User: A tryptophan followed by two leucines marks the binding site on this target, a MafI family immunity protein from Xanthomonadaceae.

The target sequence is: MSRELSFIDKCIRGQELPDGIDGAVQAWHDDASIEMELSEYIGLTEEEYSAWLLDSSVILSVITARTNGQTFDEYIKGAMALPLAARGQGLSENSPVVKWLRRTGRIK

The starting minibinder, 82 residues long, is: SKKEIKKKLKEALEKLKNESFIKELQEVTKIIYENIDELDIELLKEIKELVEKIKKGLSKERKKAADIIIELIEVLIEEKQQ

Predicted starting complex, target first:
């Protein structure tokens, strides 16, 4: 069965920009016939969705991870092992999403 | 000041009742992150109670989002107790 591309899938293919996510959320809200959860509609796992709610920049990390063939957790764990000067934006030890990931056992 | 931070968080949390709740949740988290050094355990407990009060009036999907904020606050409280 052919399925329609999620917002995340479109971003990976270059058909959408990550900053278009507000429009995707609005489309989900505006169409009462959509029976799936918002996370499924956007294309996020429940863990990615929870992280995204805590920090909007998570969407970029999810796209990067999938483009690399990694899970979100694998990507974040690898990024946190780098020296601070080599890390991507937003991945500090003080970040709410990093603190939450550690509490839930996703990274060390 | 802590009083100003609490007021900003209360105002952001009250907006969770509207159709655009994702942006309001992310704003709450942003305010917490920007002020994390000034958020002592007492203030975090006050904010947690406020989130729980507001959660009662939310739709099912918005209740799930409020629970994520509560979990974040609990993480922060535990971290500051160390």
């Amino acid at each position: 069965m052919s399925r329609e591309l999620s917002f995340i899938d479109k971003c990976i293919r270059g058909q959408e920009l990550p900053d278009g996510i507000d429009g995707a959320v609005q489309a989900w809200h505006d169409d009462a016939s959509i029976e799936m959860e918002l996370s499924e509609y956007i294309g996020l796992t429940e863990e990615e969705y929870s992280a995204w709610l805590l920090d909007s920049s998570v969407i970029l990390s999810v796209i990067t991870a999938r483009t690399n063939g990694q899970t979100f957790d694998e990507y974040i764990k690898g990024a946190m092992a780098l020296p601070l000067a080599a890390r991507g934006q937003g991945l500090s030890e003080n970040s709410p999403v990093v603190k939450w990931l550690r509490r839930t056992g996703r990274i060390k | 000041s802590k009083k100003e931070i609490k007021k900003k968080l209360k105002e952001a949390l009250e907006k969770l009742k509207n159709e655009s709740f994702i942006k309001e949740l992310q704003e709450v988290t942003k305010i917490i992150y920007e002020n994390i050094d000034e958020l002592d355990i007492e203030l975090l407990k006050e904010i947690k109670e406020l989130v729980e009060k507001i959660k009662k009036g939310l739709s099912k999907e918005r209740k799930k989002a409020a629970d994520i904020i509560i979990e974040l606050i609990e993480v922060l409280i535990e971290e500051k107790q160390q």

What kind of evidence is there?

Expert: Every structure and binding outcome here is computed, and none is measured.

User: Binder I68 rests on target S50, L53 and L54, while binder E79 forms a salt bridge with target K99. What do I68F and E79I do?

Expert: The design scores below the start, and the model cannot place it reliably. The larger ring may crowd the leucines, or the lost charge may matter. Neither substitution is kept.

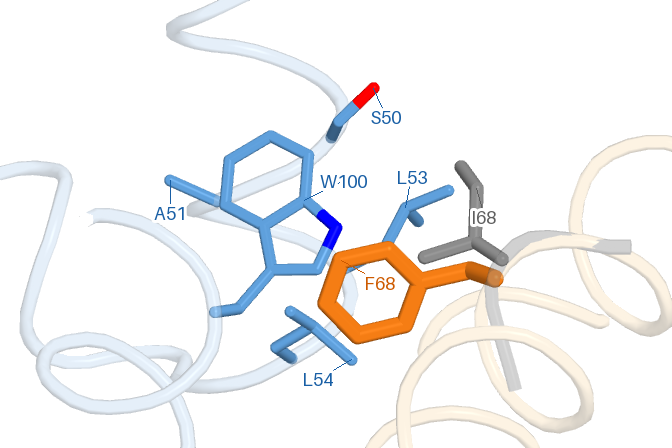
I68F overlaid on the earlier pose near target S50, L53 and L54, with the old side chain gray, the new orange and target residues blue. Throughout, dashed lines are the polar contacts of just the one model drawn; the text counts only contacts that most of the models share.

User: Binder K64 pairs with target E37, and binder E71 hydrogen-bonds to target W100 and lies against it. What about K64R with E71A?

Expert: Binding is less likely than for the start, by the model, and no dependable pose emerges. Arginine keeps the charge, whereas alanine cannot make that hydrogen bond, so E71A is the likelier cause.

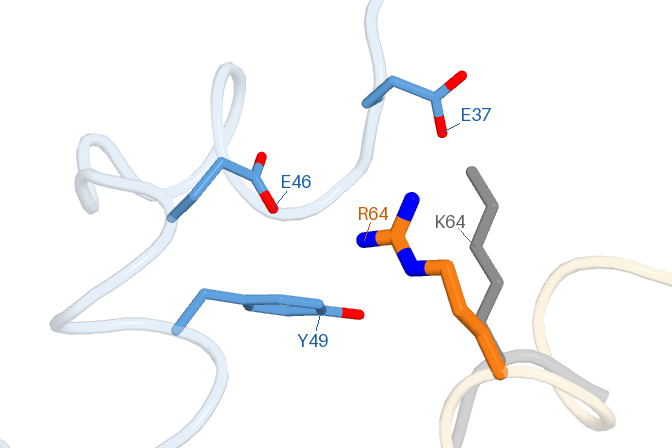
K64R beside target E37, E46 and Y49.

User: And E79Y alone, replacing the partner of target K99?

Expert: It scores below the start, with its placement uncertain. Tyrosine is uncharged, which suggests that the salt bridge matters.

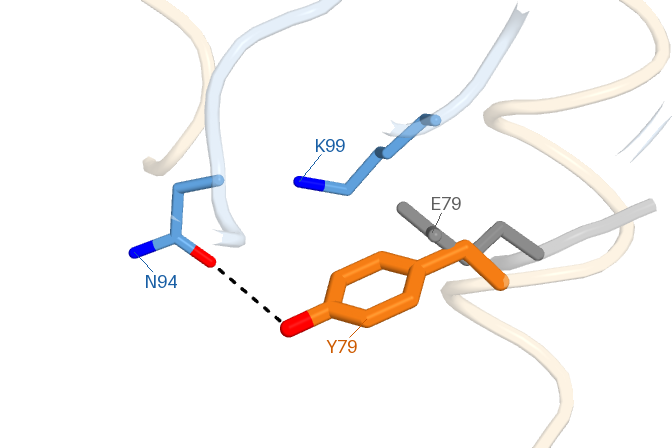
E79Y near target N94 and K99.

User: What if E71D and E79K alter the partners of target W100 and K99?

Expert: This design also falls below the start and has no clear pose. Aspartate may be too short to reach W100, and lysine may repel K99.

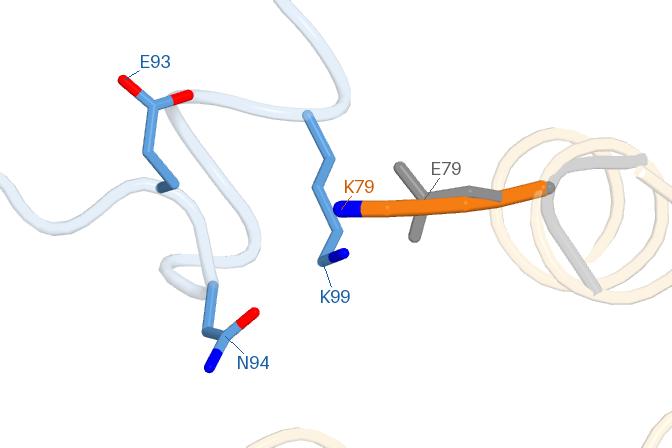
E79K overlaid on the earlier pose near target E93, N94 and K99.

User: Binder I22 touches target L38 and W52, and binder V75 touches target K99 and R103. How do I22V and V75I fare?

Expert: Together they score above the start, giving the best design so far. V22 sits against target W52 and L53, I75 adds target W100, and binder F21 now reaches target L38. The nonpolar surfaces may fit better, though neither substitution can be credited alone.

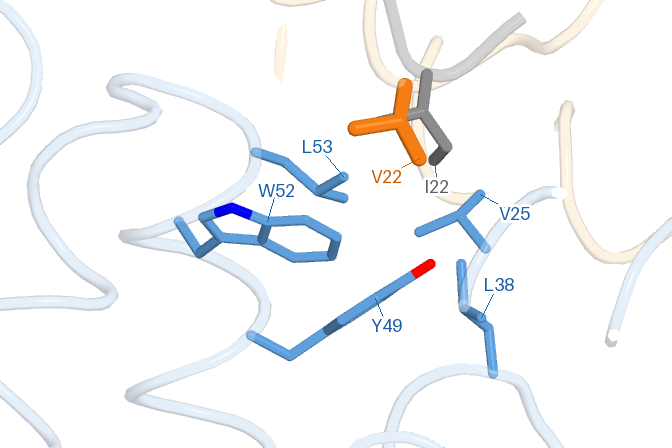
I22V among target L38, W52 and L53.

User: On that design, what does E79L do at the salt bridge with target K99?

Expert: The model makes binding less likely and gives no trustworthy pose, so E79 stays. Leucine could lie along the lysine's carbon chain, but that apparently cannot replace an opposite charge.

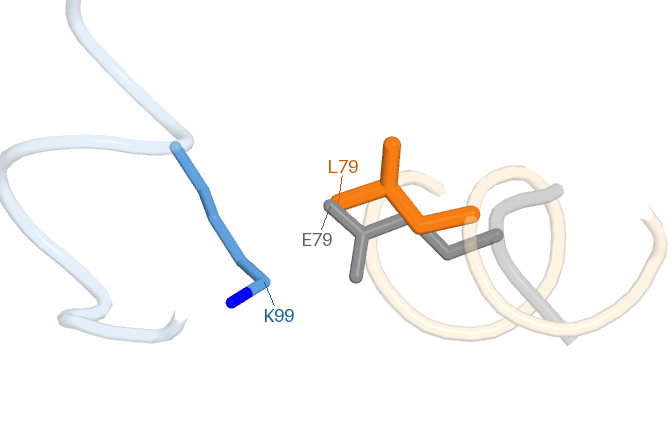
E79L beside target K99.

User: Binder Y33 hydrogen-bonds to target S92 and covers N94, S95 and P96. What about Y33E, with I68F at the target's leucine pair?

Expert: The pair scores below the best design so far and is dropped. Without a reliable pose, the cause could be either losing the tyrosine or adding bulk at 68.

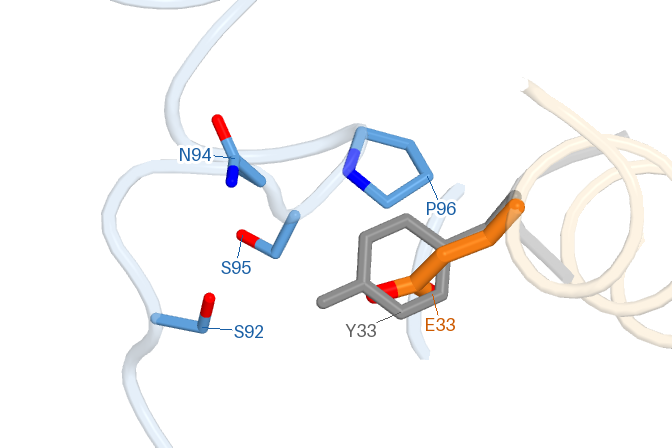
Y33E near target S92, N94, S95 and P96.

User: Binder T29 touches target L54 and hydrogen-bonds to its backbone, and binder I68 meets the same leucine. What follows from T29A and I68V?

Expert: This design is more likely to bind, by the model, and both substitutions carry forward. A29 loses the hydrogen bond but still touches L54, while V68 keeps target S50, L53 and L54. Smaller side chains may let the binder's helices settle more easily around the leucines.

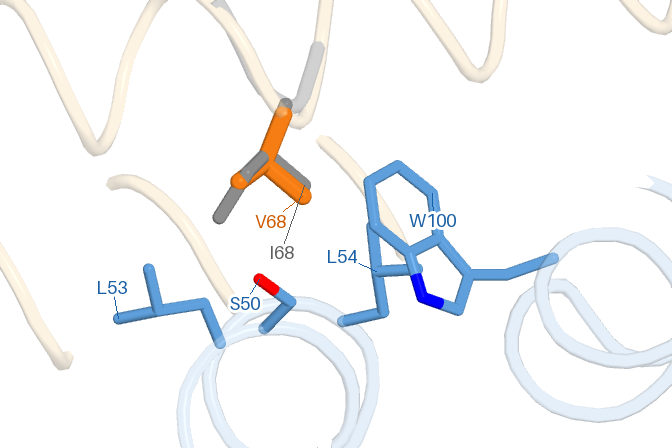
I68V facing target S50, L53 and L54.

User: Binder L72 lies on target L54 and P96, and binder E78 forms a salt bridge with target R103. What about L72R and E78Q?

Expert: They score far below the best design so far, with no convincing placement, and are discarded. Arginine probably forces a charge into a nonpolar patch, while glutamine gives up a charge pair.

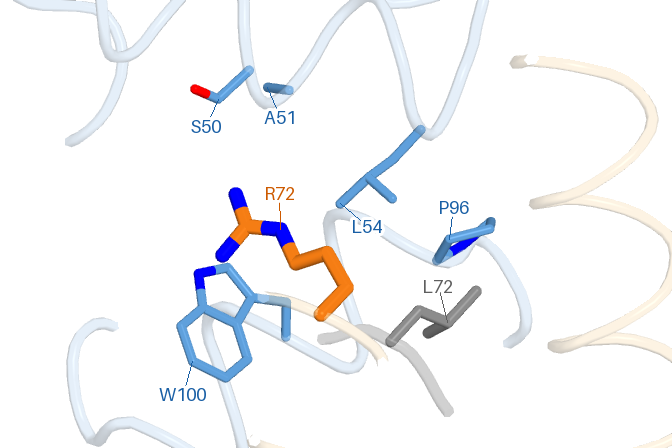
L72R among target L54, P96 and W100.

User: Binder E38 has no stable target contact, while binder I75 touches target K99, W100 and R103. What do E38D and I75V change?

Expert: The design scores about the same and is not adopted. D38 also lacks a stable contact, and V75 retains only R103. Binder E71 gains a hydrogen bond to target W100, which may compensate.

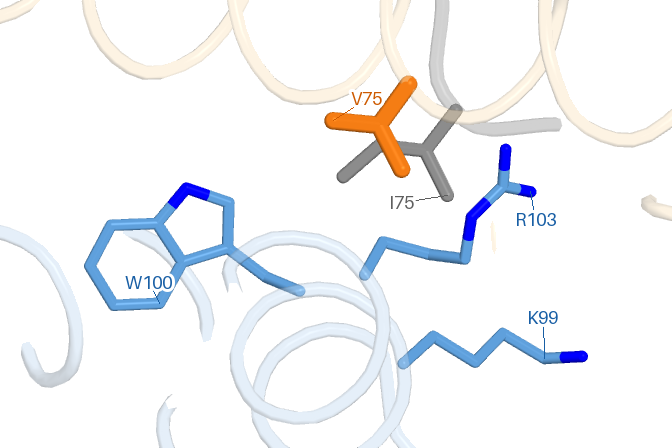
I75V near target K99, W100 and R103.

User: Suppose I75V comes with Y33L, replacing the ring that spans target S92 to P96?

Expert: Predicted binding is about level, so neither is kept. L33 touches only P96, V75 meets target W100 and R103, and binder L76 loses target K99. The tyrosine's extra contacts seem dispensable.

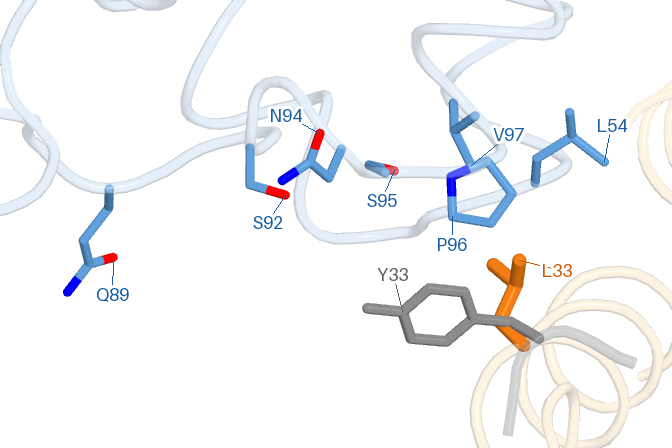
Y33L near target S92, N94, S95 and P96.

User: And Y33Q with I75Y, at those same two patches?

Expert: Again the design scores alongside the best so far, which stays in place. Q33 touches target P96, and Y75 meets target K99, R102 and R103. Binder A29 gains P96 and binder E74 pairs with R103, but binder L72 and E79 lose their packing against target L54 and K99, respectively. Gains and losses may cancel.

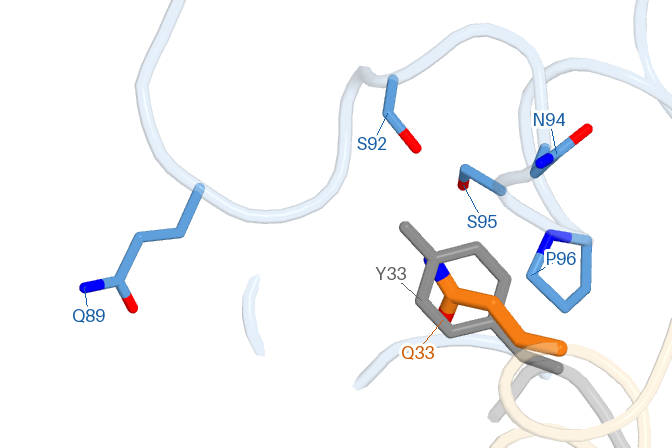
Y33Q beside target S92, N94, S95 and P96.

User: Binder L25 leans on target L53. What does L25I do?

Expert: It scores above the best design so far and is carried forward. I25 still touches L53, so the contacts do not explain the gain. Branching nearer the backbone may suit that surface.

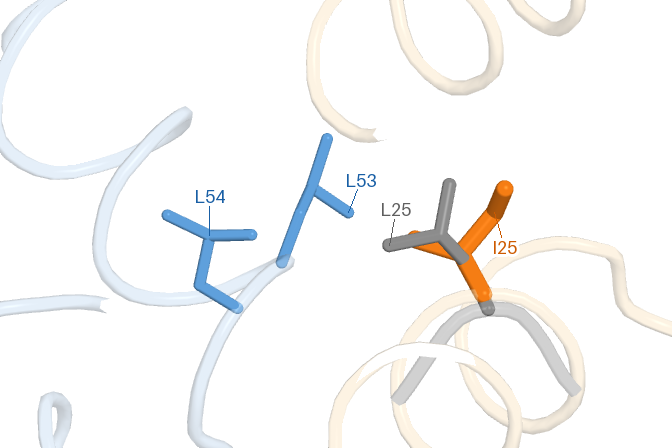
L25I beside target L53 and L54.

User: Binder Q26 hydrogen-bonds to the backbone of target W52 and touches L53 and S56, while binder I36 grazes target N94 and K99. What about Q26R and I36Q?

Expert: By the model, binding becomes less likely, and both are dropped. R26 hydrogen-bonds to the backbones of both W52 and L53, and Q36 just brushes K99. However, binder K23 loses its salt bridge to target D22, and binder A29 loses target L54. Accommodating arginine may shift the helix, costing more than the added bond provides.

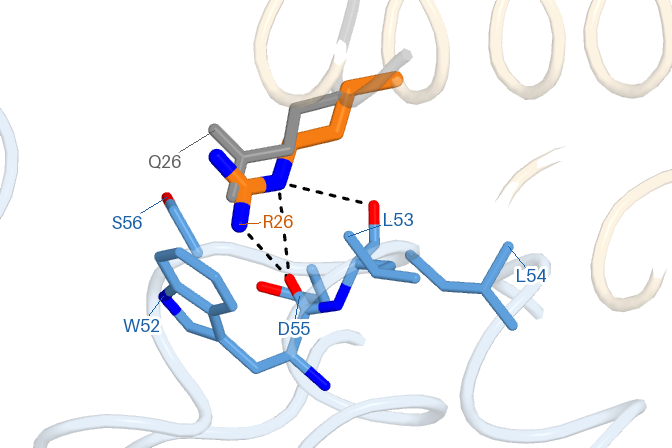
Q26R near target W52, L53 and S56.

User: Binder K64 now forms salt bridges with target E37 and E46. How does K64R fare alone?

Expert: It scores about the same, and lysine stays. R64 keeps E37 and trades E46 for a hydrogen bond to target S39 and contact with target Y49. This points toward E71A in the earlier pairing, although the surrounding design has changed.

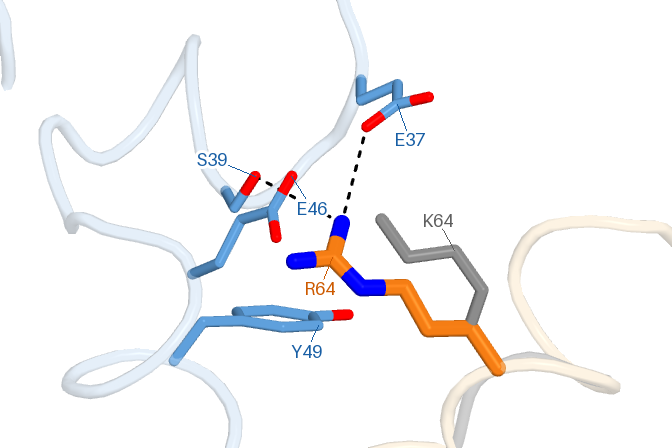
K64R among target E37, S39, E46 and Y49.

User: Binder Y33 still spans target S92 to P96, and binder I54 has no lasting target contact. What about Y33E with I54V?

Expert: This design scores above the best so far, and both are kept. E33 touches only target P96, V54 has no lasting contact either, and binder E19 gains a backbone hydrogen bond to target H29. These contacts do not reveal which substitution helps, but the result makes I68F the likelier problem in its earlier pairing with Y33E.

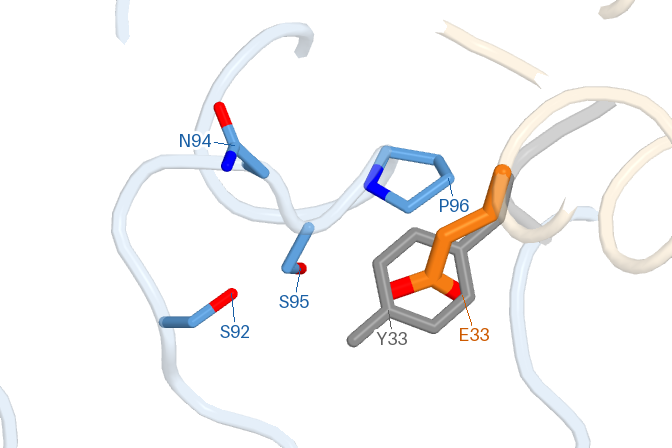
Y33E beside target S92, N94, S95 and P96.

User: Which design is best overall?

Expert: That one, carrying I22V, L25I, T29A, Y33E, I54V, I68V and V75I. By the model it is far more likely to bind than the start, and its interface is confidently predicted.

Its sequence is: SKKEIKKKLKEALEKLKNESFVKEIQEVAKIIEENIDELDIELLKEIKELVEKVKKGLSKERKKAADVIIELIEILIEEKQQ

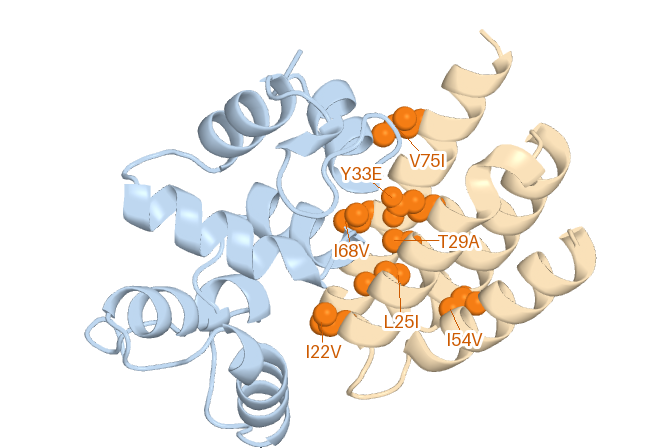
The whole final complex, with the target pale blue, the binder pale orange and side chains that differ from the start as orange spheres.

User: What does this target want from a binder?

Expert: The predictions favor compact nonpolar side chains around target W52, L53 and L54, supplied by binder V22, I25, A29 and V68, with binder Q26 hydrogen-bonding to the W52 backbone. Nearby, binder L72 covers target P96, and binder E71 lies against target W100.

Around that core they favor complementary charges: binder K23 with target D22, binder K64 with target E37 and E46, and binder E78 and E79 with target R103 and K99, respectively. Binder positions 33 and 75 tolerate varied side chains, and 64 accepts arginine.

The clearest thing to avoid is losing the glutamate at 79, since every replacement tried scores lower. Phenylalanine at 68, arginine at 26 or 72, and shorter side chains at 71 also look unfavorable, though that evidence comes only from paired substitutions.